Target, a transcriptional regulator from Methylococcales (possibly one domain of it): METLIPVSNDILDHYTKLCESVPLYPLHSEQDYDKAVVILNYLLDAGGANENHPLARLVDALGVFIGEYETHHEYLQ
Starting binder, a 75-residue minibinder: MKKFTKEEIERIAEEAIRILEEKGSKGSYREAKRFVKEEIGNNAEAARLFLEVAKELGHDKLIFLAKMIVKSVEN

Folding the sequences together gives this model.
Amino acid sequence: METLIPVSNDILDHYTKLCESVPLYPLHSEQDYDKAVVILNYLLDAGGANENHPLARLVDALGVFIGEYETHHEYLQ
Amino acid sequence: MKKFTKEEIERIAEEAIRILEEKGSKGSYREAKRFVKEEIGNNAEAARLFLEVAKELGHDKLIFLAKMIVKSVEN
């Protein structure tokens, strides 16, 4: 059985609720970045570091935003 | 460029695991990444070996960190 998710109020509602907990968008402040890292650790502990876990793609997506912030705002050198 | 033995990478991975398992720290991911980057620099070969070792160890947080490090050295 395939599930199709139309572009509709359901997507907006789900995205809005998700973003209350997981900053799944570009990070623009150190405060947002710090929160994103805390949430990343939580998702990893919940099983999201396992590529077969339902949270794995969410973890990967959040990691993209974290990595972009690190590249533009912090140089480890 | 330094060539890393698998045993050297395994020691780095074990220390990274200890850092990643630090409870309550918002910076444990950042600290672990900083540590590994200090040890292997921008050495892509070492980063890929680190990912291989992380997968062999089966440590999910380390595997994620290793993927991020490989991405960072490959631009």

Every verdict on binding here is computed, not measured: a structure prediction model builds each complex, structures included, and its scoring of the interface decides the ranking.

The first mutant carries two edits to the starting design, which serves as the template: K37R and F64E. In the template, K37 on the binder's helix 2 packs against the target's L76, while F64 on helix 4 sits among the target's L40, L44 and V59. The mutant comes out behind in the prediction, and the template stays as it is. Neither new side chain is placed with confidence, so there are no new contacts to read. A likely factor is the charge that glutamate brings to a greasy pocket, but the two edits are not separated here.

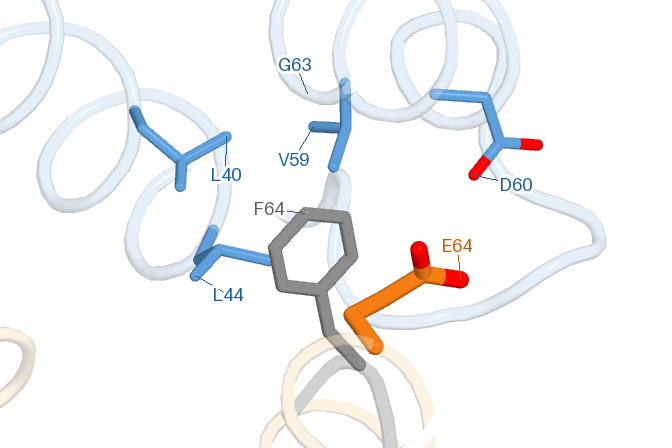
Close-up of F64E, with the old side chain in gray, the new one in orange and the target's residues, including L40, L44 and V59, in blue. Each close-up shows one of several predicted models, with close polar atoms joined by dashes; the discussion ignores those that don't recur across predictions.

The next mutant has a single edit, K61G. K61, on the binder's helix 4, packs on the target's L44 and forms a salt bridge with the target's D45. By the model, the mutant is less likely to bind, and K61 stays in the template. The model finds no confident placement around G61. Glycine has no side chain with which to replace either contact, which probably accounts for the drop.

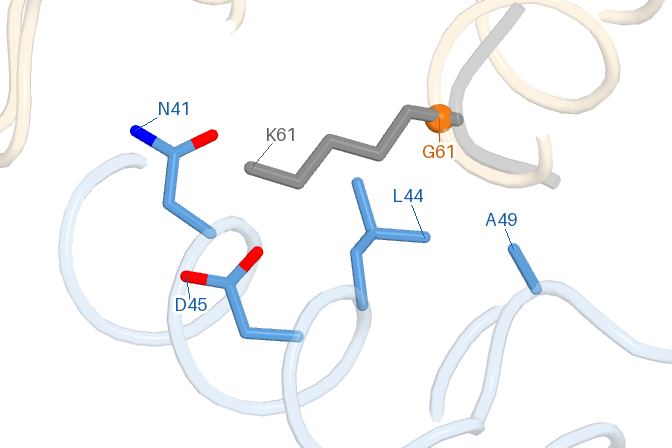
Close-up of K61G, with the target's N41, L44, D45 and A49 drawn.

K37I returns to helix 2, this time alone. K37 still packs on the target's L76 in the template. The calculation sees next to no difference, and the template is kept. I37 only grazes L76. Swapping a charged side chain for a greasy one costs nothing noticeable, which suggests that the lysine's charge matters little at this spot.

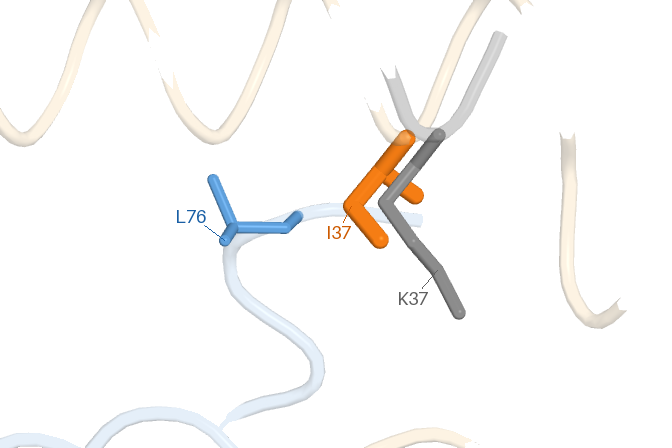
Close-up of K37I, with the target's L76 drawn.

Two edits come together next: K26V and F64L. K26, in a binder loop, packs on the target's D34 and pairs with it in a salt bridge; F64 holds its place among L40, L44 and V59. The mutant is a poorer predicted binder, and neither edit is carried forward. No reliable pose emerges for V26 or L64. Valine cannot pair with D34, and leucine, though still greasy, is smaller than phenylalanine and not aromatic. Either loss could contribute, and this mutant cannot say which does.

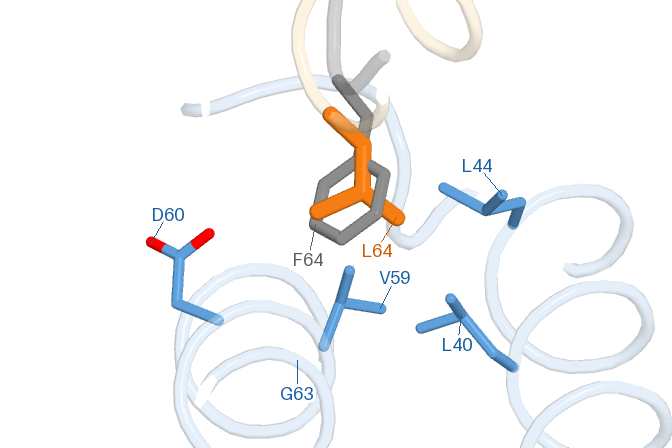
Close-up of F64L, with the target's L40, L44, V59, D60 and G63 drawn.

L20Y changes a residue on the binder's helix 1 that has no steady contact with the target. The mutant ranks level with the template, which is left unchanged. Y20 does not reach the target either. Elsewhere, the backbone of the binder's S25 gains a hydrogen bond to the target's N41, and K33 now packs on E70, but these gains do not lift the ranking.

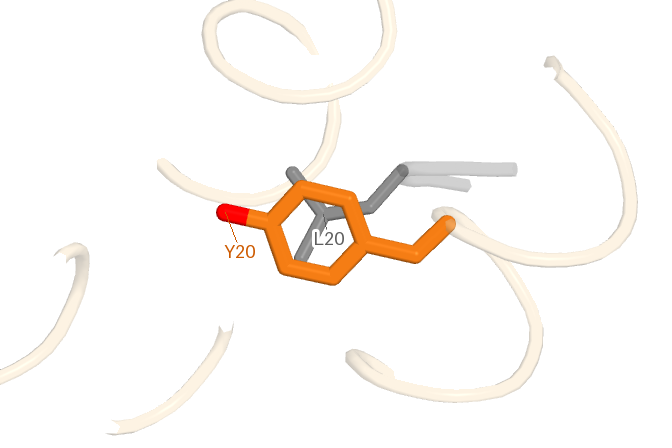
Close-up of L20Y, where no target residue is close enough to be drawn.

K61R swaps one positive side chain for another at the helix 4 position that packs on L44 and pairs with D45. This mutant is far more likely to bind, by the model, and R61 enters the template. The pose shifts: R61 now packs on the target's N41 and hydrogen-bonds to it. The binder's Y29 also packs on V37 and hydrogen-bonds to N41, and K55 forms a salt bridge with E51. In exchange, R30 loses its salt bridge with D34, and M68 no longer packs on G63. Arginine is longer than lysine and can make more hydrogen bonds, which may help it settle against N41.

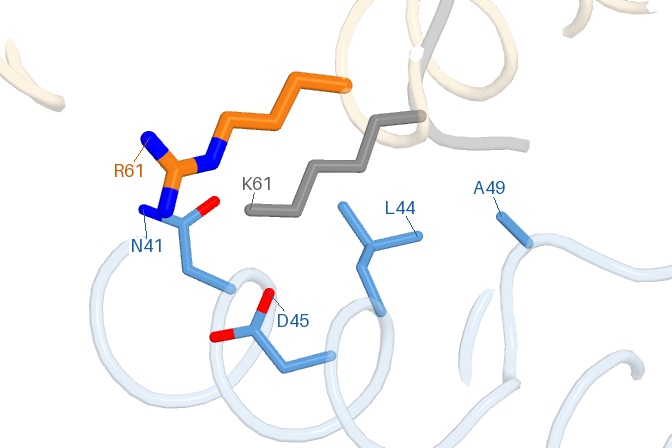
Close-up of K61R, with the target's N41, L44, D45 and A49 drawn.

L20Y is now made on the R61 template, where L20 still has no steady target contact. The calculation strongly disfavors it, and L20 stays. Y20 again touches nothing on the target, yet Y29 loses both its packing on L40 and its hydrogen bond to N41. The binder's D60 also moves away from the target's D45, a like charge, but that relief does not make up the difference. Tyrosine is bulkier and more polar than leucine, so it may disturb the binder itself, though the contacts do not show why the starting design tolerates it.

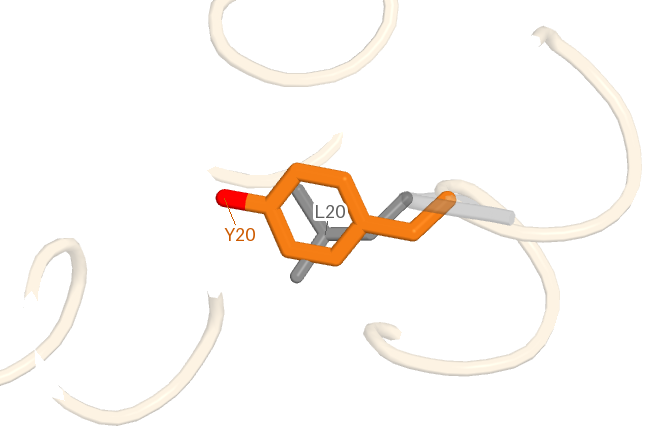
Close-up of L20Y, with the old binder laid onto the new pose and no target residue close enough to be drawn.

K71R is another exchange of lysine for arginine, near the end of helix 4, where K71 makes only slight contact with the target's D60. The mutant comes out ahead in the prediction, and R71 joins the template. R71 packs on the target's V64, while the binder's K67 gives up a hydrogen bond to the backbone of A49. Arginine's longer side chain offers more surface for packing, a plausible source of the gain.

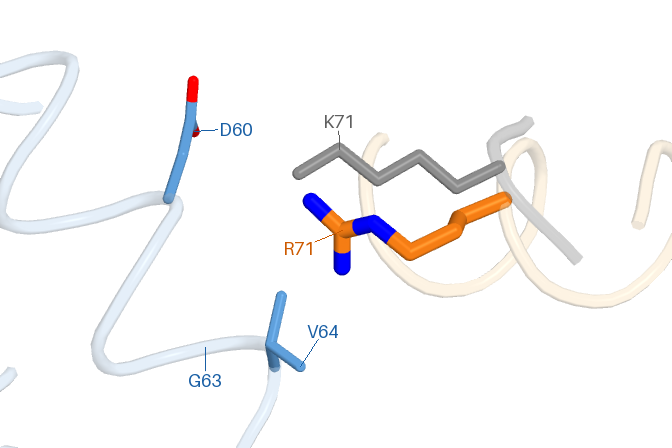
Close-up of K71R, with the target's D60, G63 and V64 drawn.

E21D shortens an acidic side chain on helix 1 that has no steady contact with the target. The ranking hardly moves, and E21 remains. D21 does not meet the target either. With the charge kept and the interface out of reach, a flat result is unsurprising.

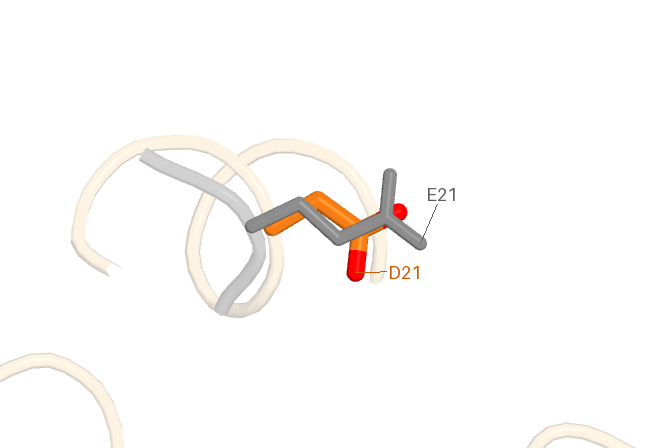
Close-up of E21D, where no target residue is close enough to be drawn.

Three edits arrive together: E39I, D60N and M68Q. E39, on helix 2, has no steady target contact. D60, on helix 4, packs on the target's A49 but lies close to D45, another negative charge. M68, further along helix 4, lightly touches G63, I66, G67 and E70. The mutant is a better predicted binder, and all three edits go into the template. N60 packs on L44 and A49, and its side chain hydrogen-bonds to the backbone of L44. Q68 packs on G63 and hydrogen-bonds to its backbone. I39 still has no steady contact. Removing a negative charge near D45 probably helps, but the three edits are never tested apart.

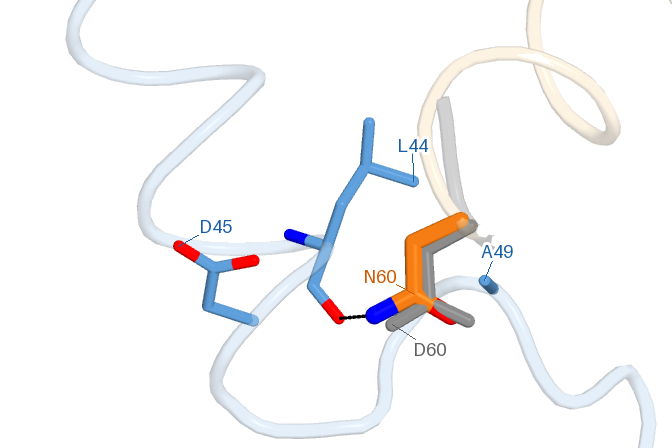
Close-up of D60N, with the target's L44, D45 and A49 drawn.

L20Y is made once more, on the updated template, with L20 still clear of the target. It ranks much lower, and the template keeps its leucine. Y20 finds no target contact. Y29 loses L40 and its hydrogen bond to N41, and R30 no longer packs on E70. R61 does gain a salt bridge with D45, evidently not enough to compensate. As before, an effect within the binder is possible, but the contacts do not prove it.

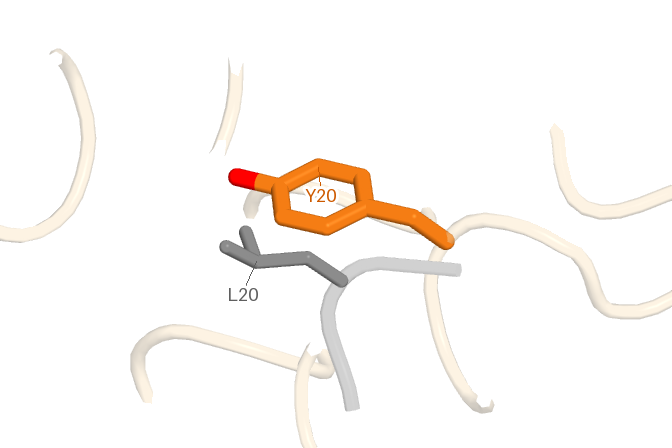
Close-up of L20Y, where no target residue is close enough to be drawn.

N60W replaces the helix 4 asparagine that packs on L44 and A49 and hydrogen-bonds to the backbone of L44. The mutant falls far behind in the prediction, and N60 stays. The model gives no trustworthy placement for W60. Tryptophan is much larger than asparagine, and it may simply be too bulky for this spot.

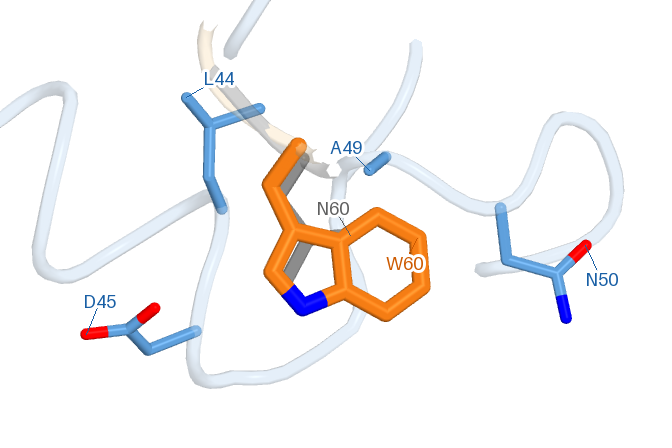
Close-up of N60W, with the target's L44, D45, A49 and N50 drawn.

The next mutant combines K2R, L20Y and K37R. In the current template, none of the three original residues has a steady contact with the target. The calculation heavily disfavors the combination, and nothing is carried forward. The new residues make no steady contacts of their own, but Y29 leaves L40 and N41 to pack on E70 and hydrogen-bond to it. R30 stops packing on E70, and R61 gains a salt bridge with D45. K2R and K37R both preserve charge, so L20Y is the likelier cause, given its earlier results on related templates.

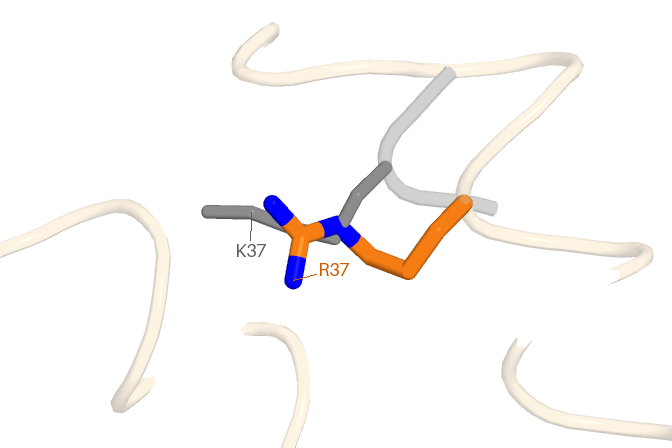
Close-up of K37R, where no target residue is close enough to be drawn.

F64H tests the helix 4 phenylalanine on its own. F64 now packs on the target's L40, L44, V59 and G63. The mutant is far less likely to bind, by the model, and F64 is retained. H64 has no confident pose. Histidine is still aromatic but much more polar, a poor match for mostly greasy neighbors.

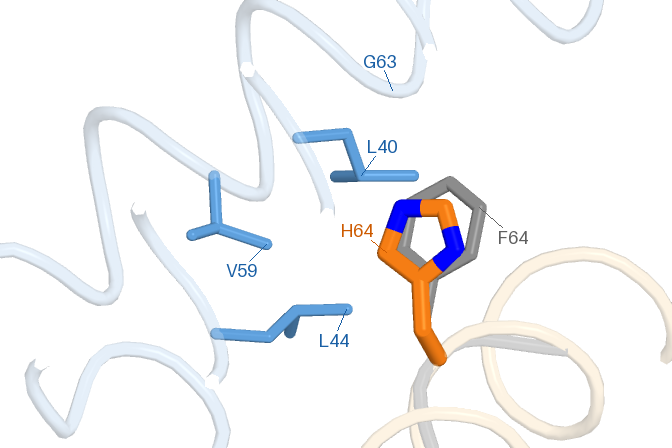
Close-up of F64H, with the variant laid onto the earlier design's pose and the target's L40, L44, V59 and G63 drawn.

F50L and S72E are made together. F50 on helix 3 and S72 on helix 4 both lack steady target contacts. The mutant ranks higher, and both edits enter the template. L50 still makes no steady contact, and E72 ends up near the target's E70, a like charge that would not be expected to help. The contacts therefore do not explain the gain.

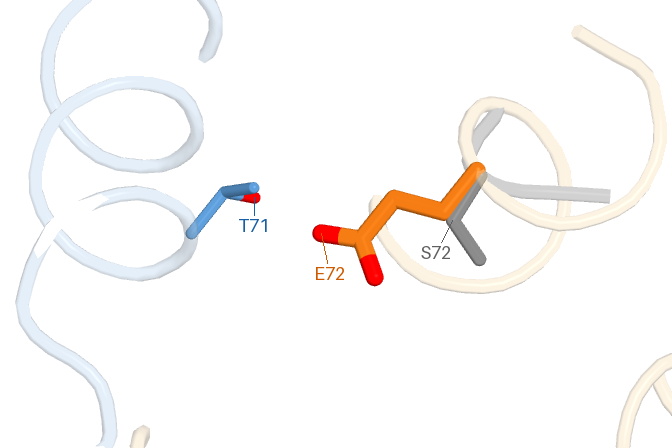
Close-up of S72E, with the target's T71 drawn.

Another triple follows: S25K, E31D and R34K. S25, in a loop, lightly touches the target's V37, V38 and N41; E31, on helix 2, has no steady contact; R34, also on helix 2, brushes E74. The mutant is neither favored nor disfavored to any real degree, and the template stands. K25 and K34 lose those light touches, while D31 faintly meets Y75. Contacts this slight probably carry little weight.

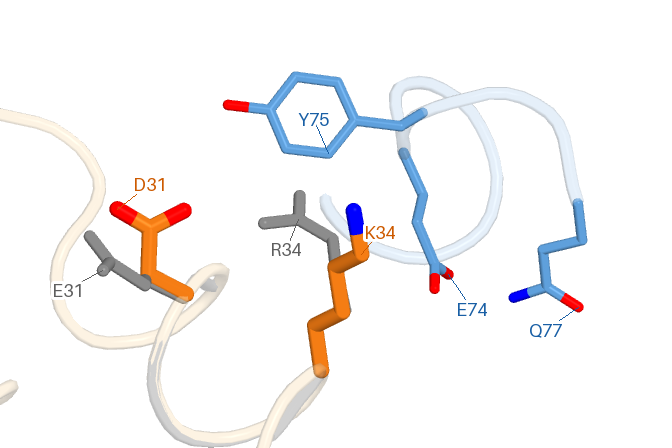
Close-up of R34K and E31D, with the target's E74, Y75 and Q77 drawn.

The last mutant pairs Y29R with N60P. Y29, on helix 2, packs on V37 and L40 and hydrogen-bonds to N41; N60 packs on L44 and A49 and hydrogen-bonds to the backbone of L44. It is a much poorer predicted binder, and neither edit is kept. R29 still packs on V37 and L40, adds I66 and forms a salt bridge with E70, while R61 pairs with D45. P60 retains only L44. Also gone are the contacts of I63 with A49, K67 with D60 and Q68 with G63. Losing the hydrogen bonds of both original side chains may outweigh the new charge pairs, though the edits cannot be judged separately.

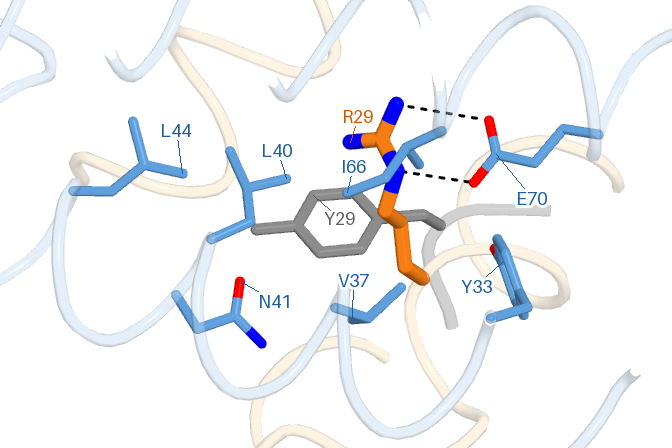
Close-up of Y29R, with the target's Y33, V37, L40, N41, L44, I66 and E70 among the residues drawn.

The best design is therefore the template as it stands after F50L and S72E, carrying K61R, K71R, E39I, D60N, M68Q, F50L and S72E. The model ranks it far above the starting design.

Final binder: MKKFTKEEIERIAEEAIRILEEKGSKGSYREAKRFVKEIIGNNAEAARLLLEVAKELGHNRLIFLAKQIVREVEN

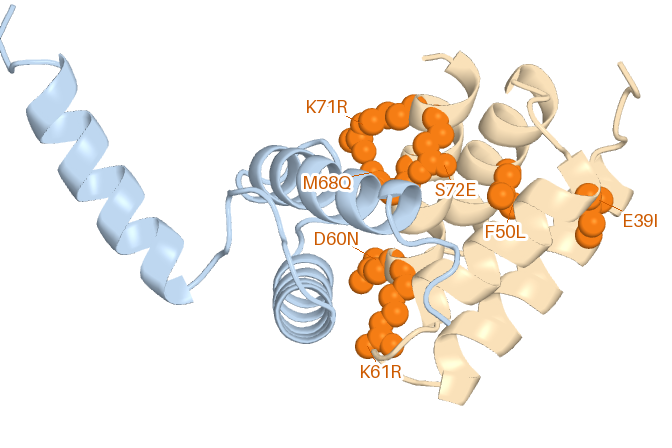
The whole final complex, with the target in pale blue, the binder in pale orange and the side chains that differ from the start shown as orange spheres.

What the predictions favor on this target is a greasy center with polar and charged contacts around it. At the center is binder position 64, facing L40, L44, V59 and G63. Phenylalanine is favored there: histidine alone is far worse, and glutamate and leucine each rank lower in paired edits. Position 61 wants a long, positive side chain, with arginine well above lysine and glycine below both. A salt bridge from R61 to D45 is no guarantee, since it appears in several mutants that rank far lower.

Position 60 appears to suit a small polar side chain that can reach the backbone of L44. Tryptophan is strongly disfavored, and proline does badly alongside Y29R. Glutamine at 68 makes a similar backbone contact at G63, but its share of the gain is unknown because it arrived with D60N and E39I. Tyrosine at 29 joins greasy packing on V37 and L40 to a hydrogen bond with N41, and is worth keeping, with the caution that its replacement was tried only in a pair.

Around the edge, the target's acidic residues suit positive partners: in the final model, R30 pairs with E30, K33 with E70, K55 with E51 and K67 with D60. R71 is favored over lysine. Position 37 tolerates isoleucine in the starting design, so it looks less demanding. Finally, residues that never touch the target still deserve care: tyrosine at 20 is neutral in the starting design, yet ranks far lower in every later template where it is tried.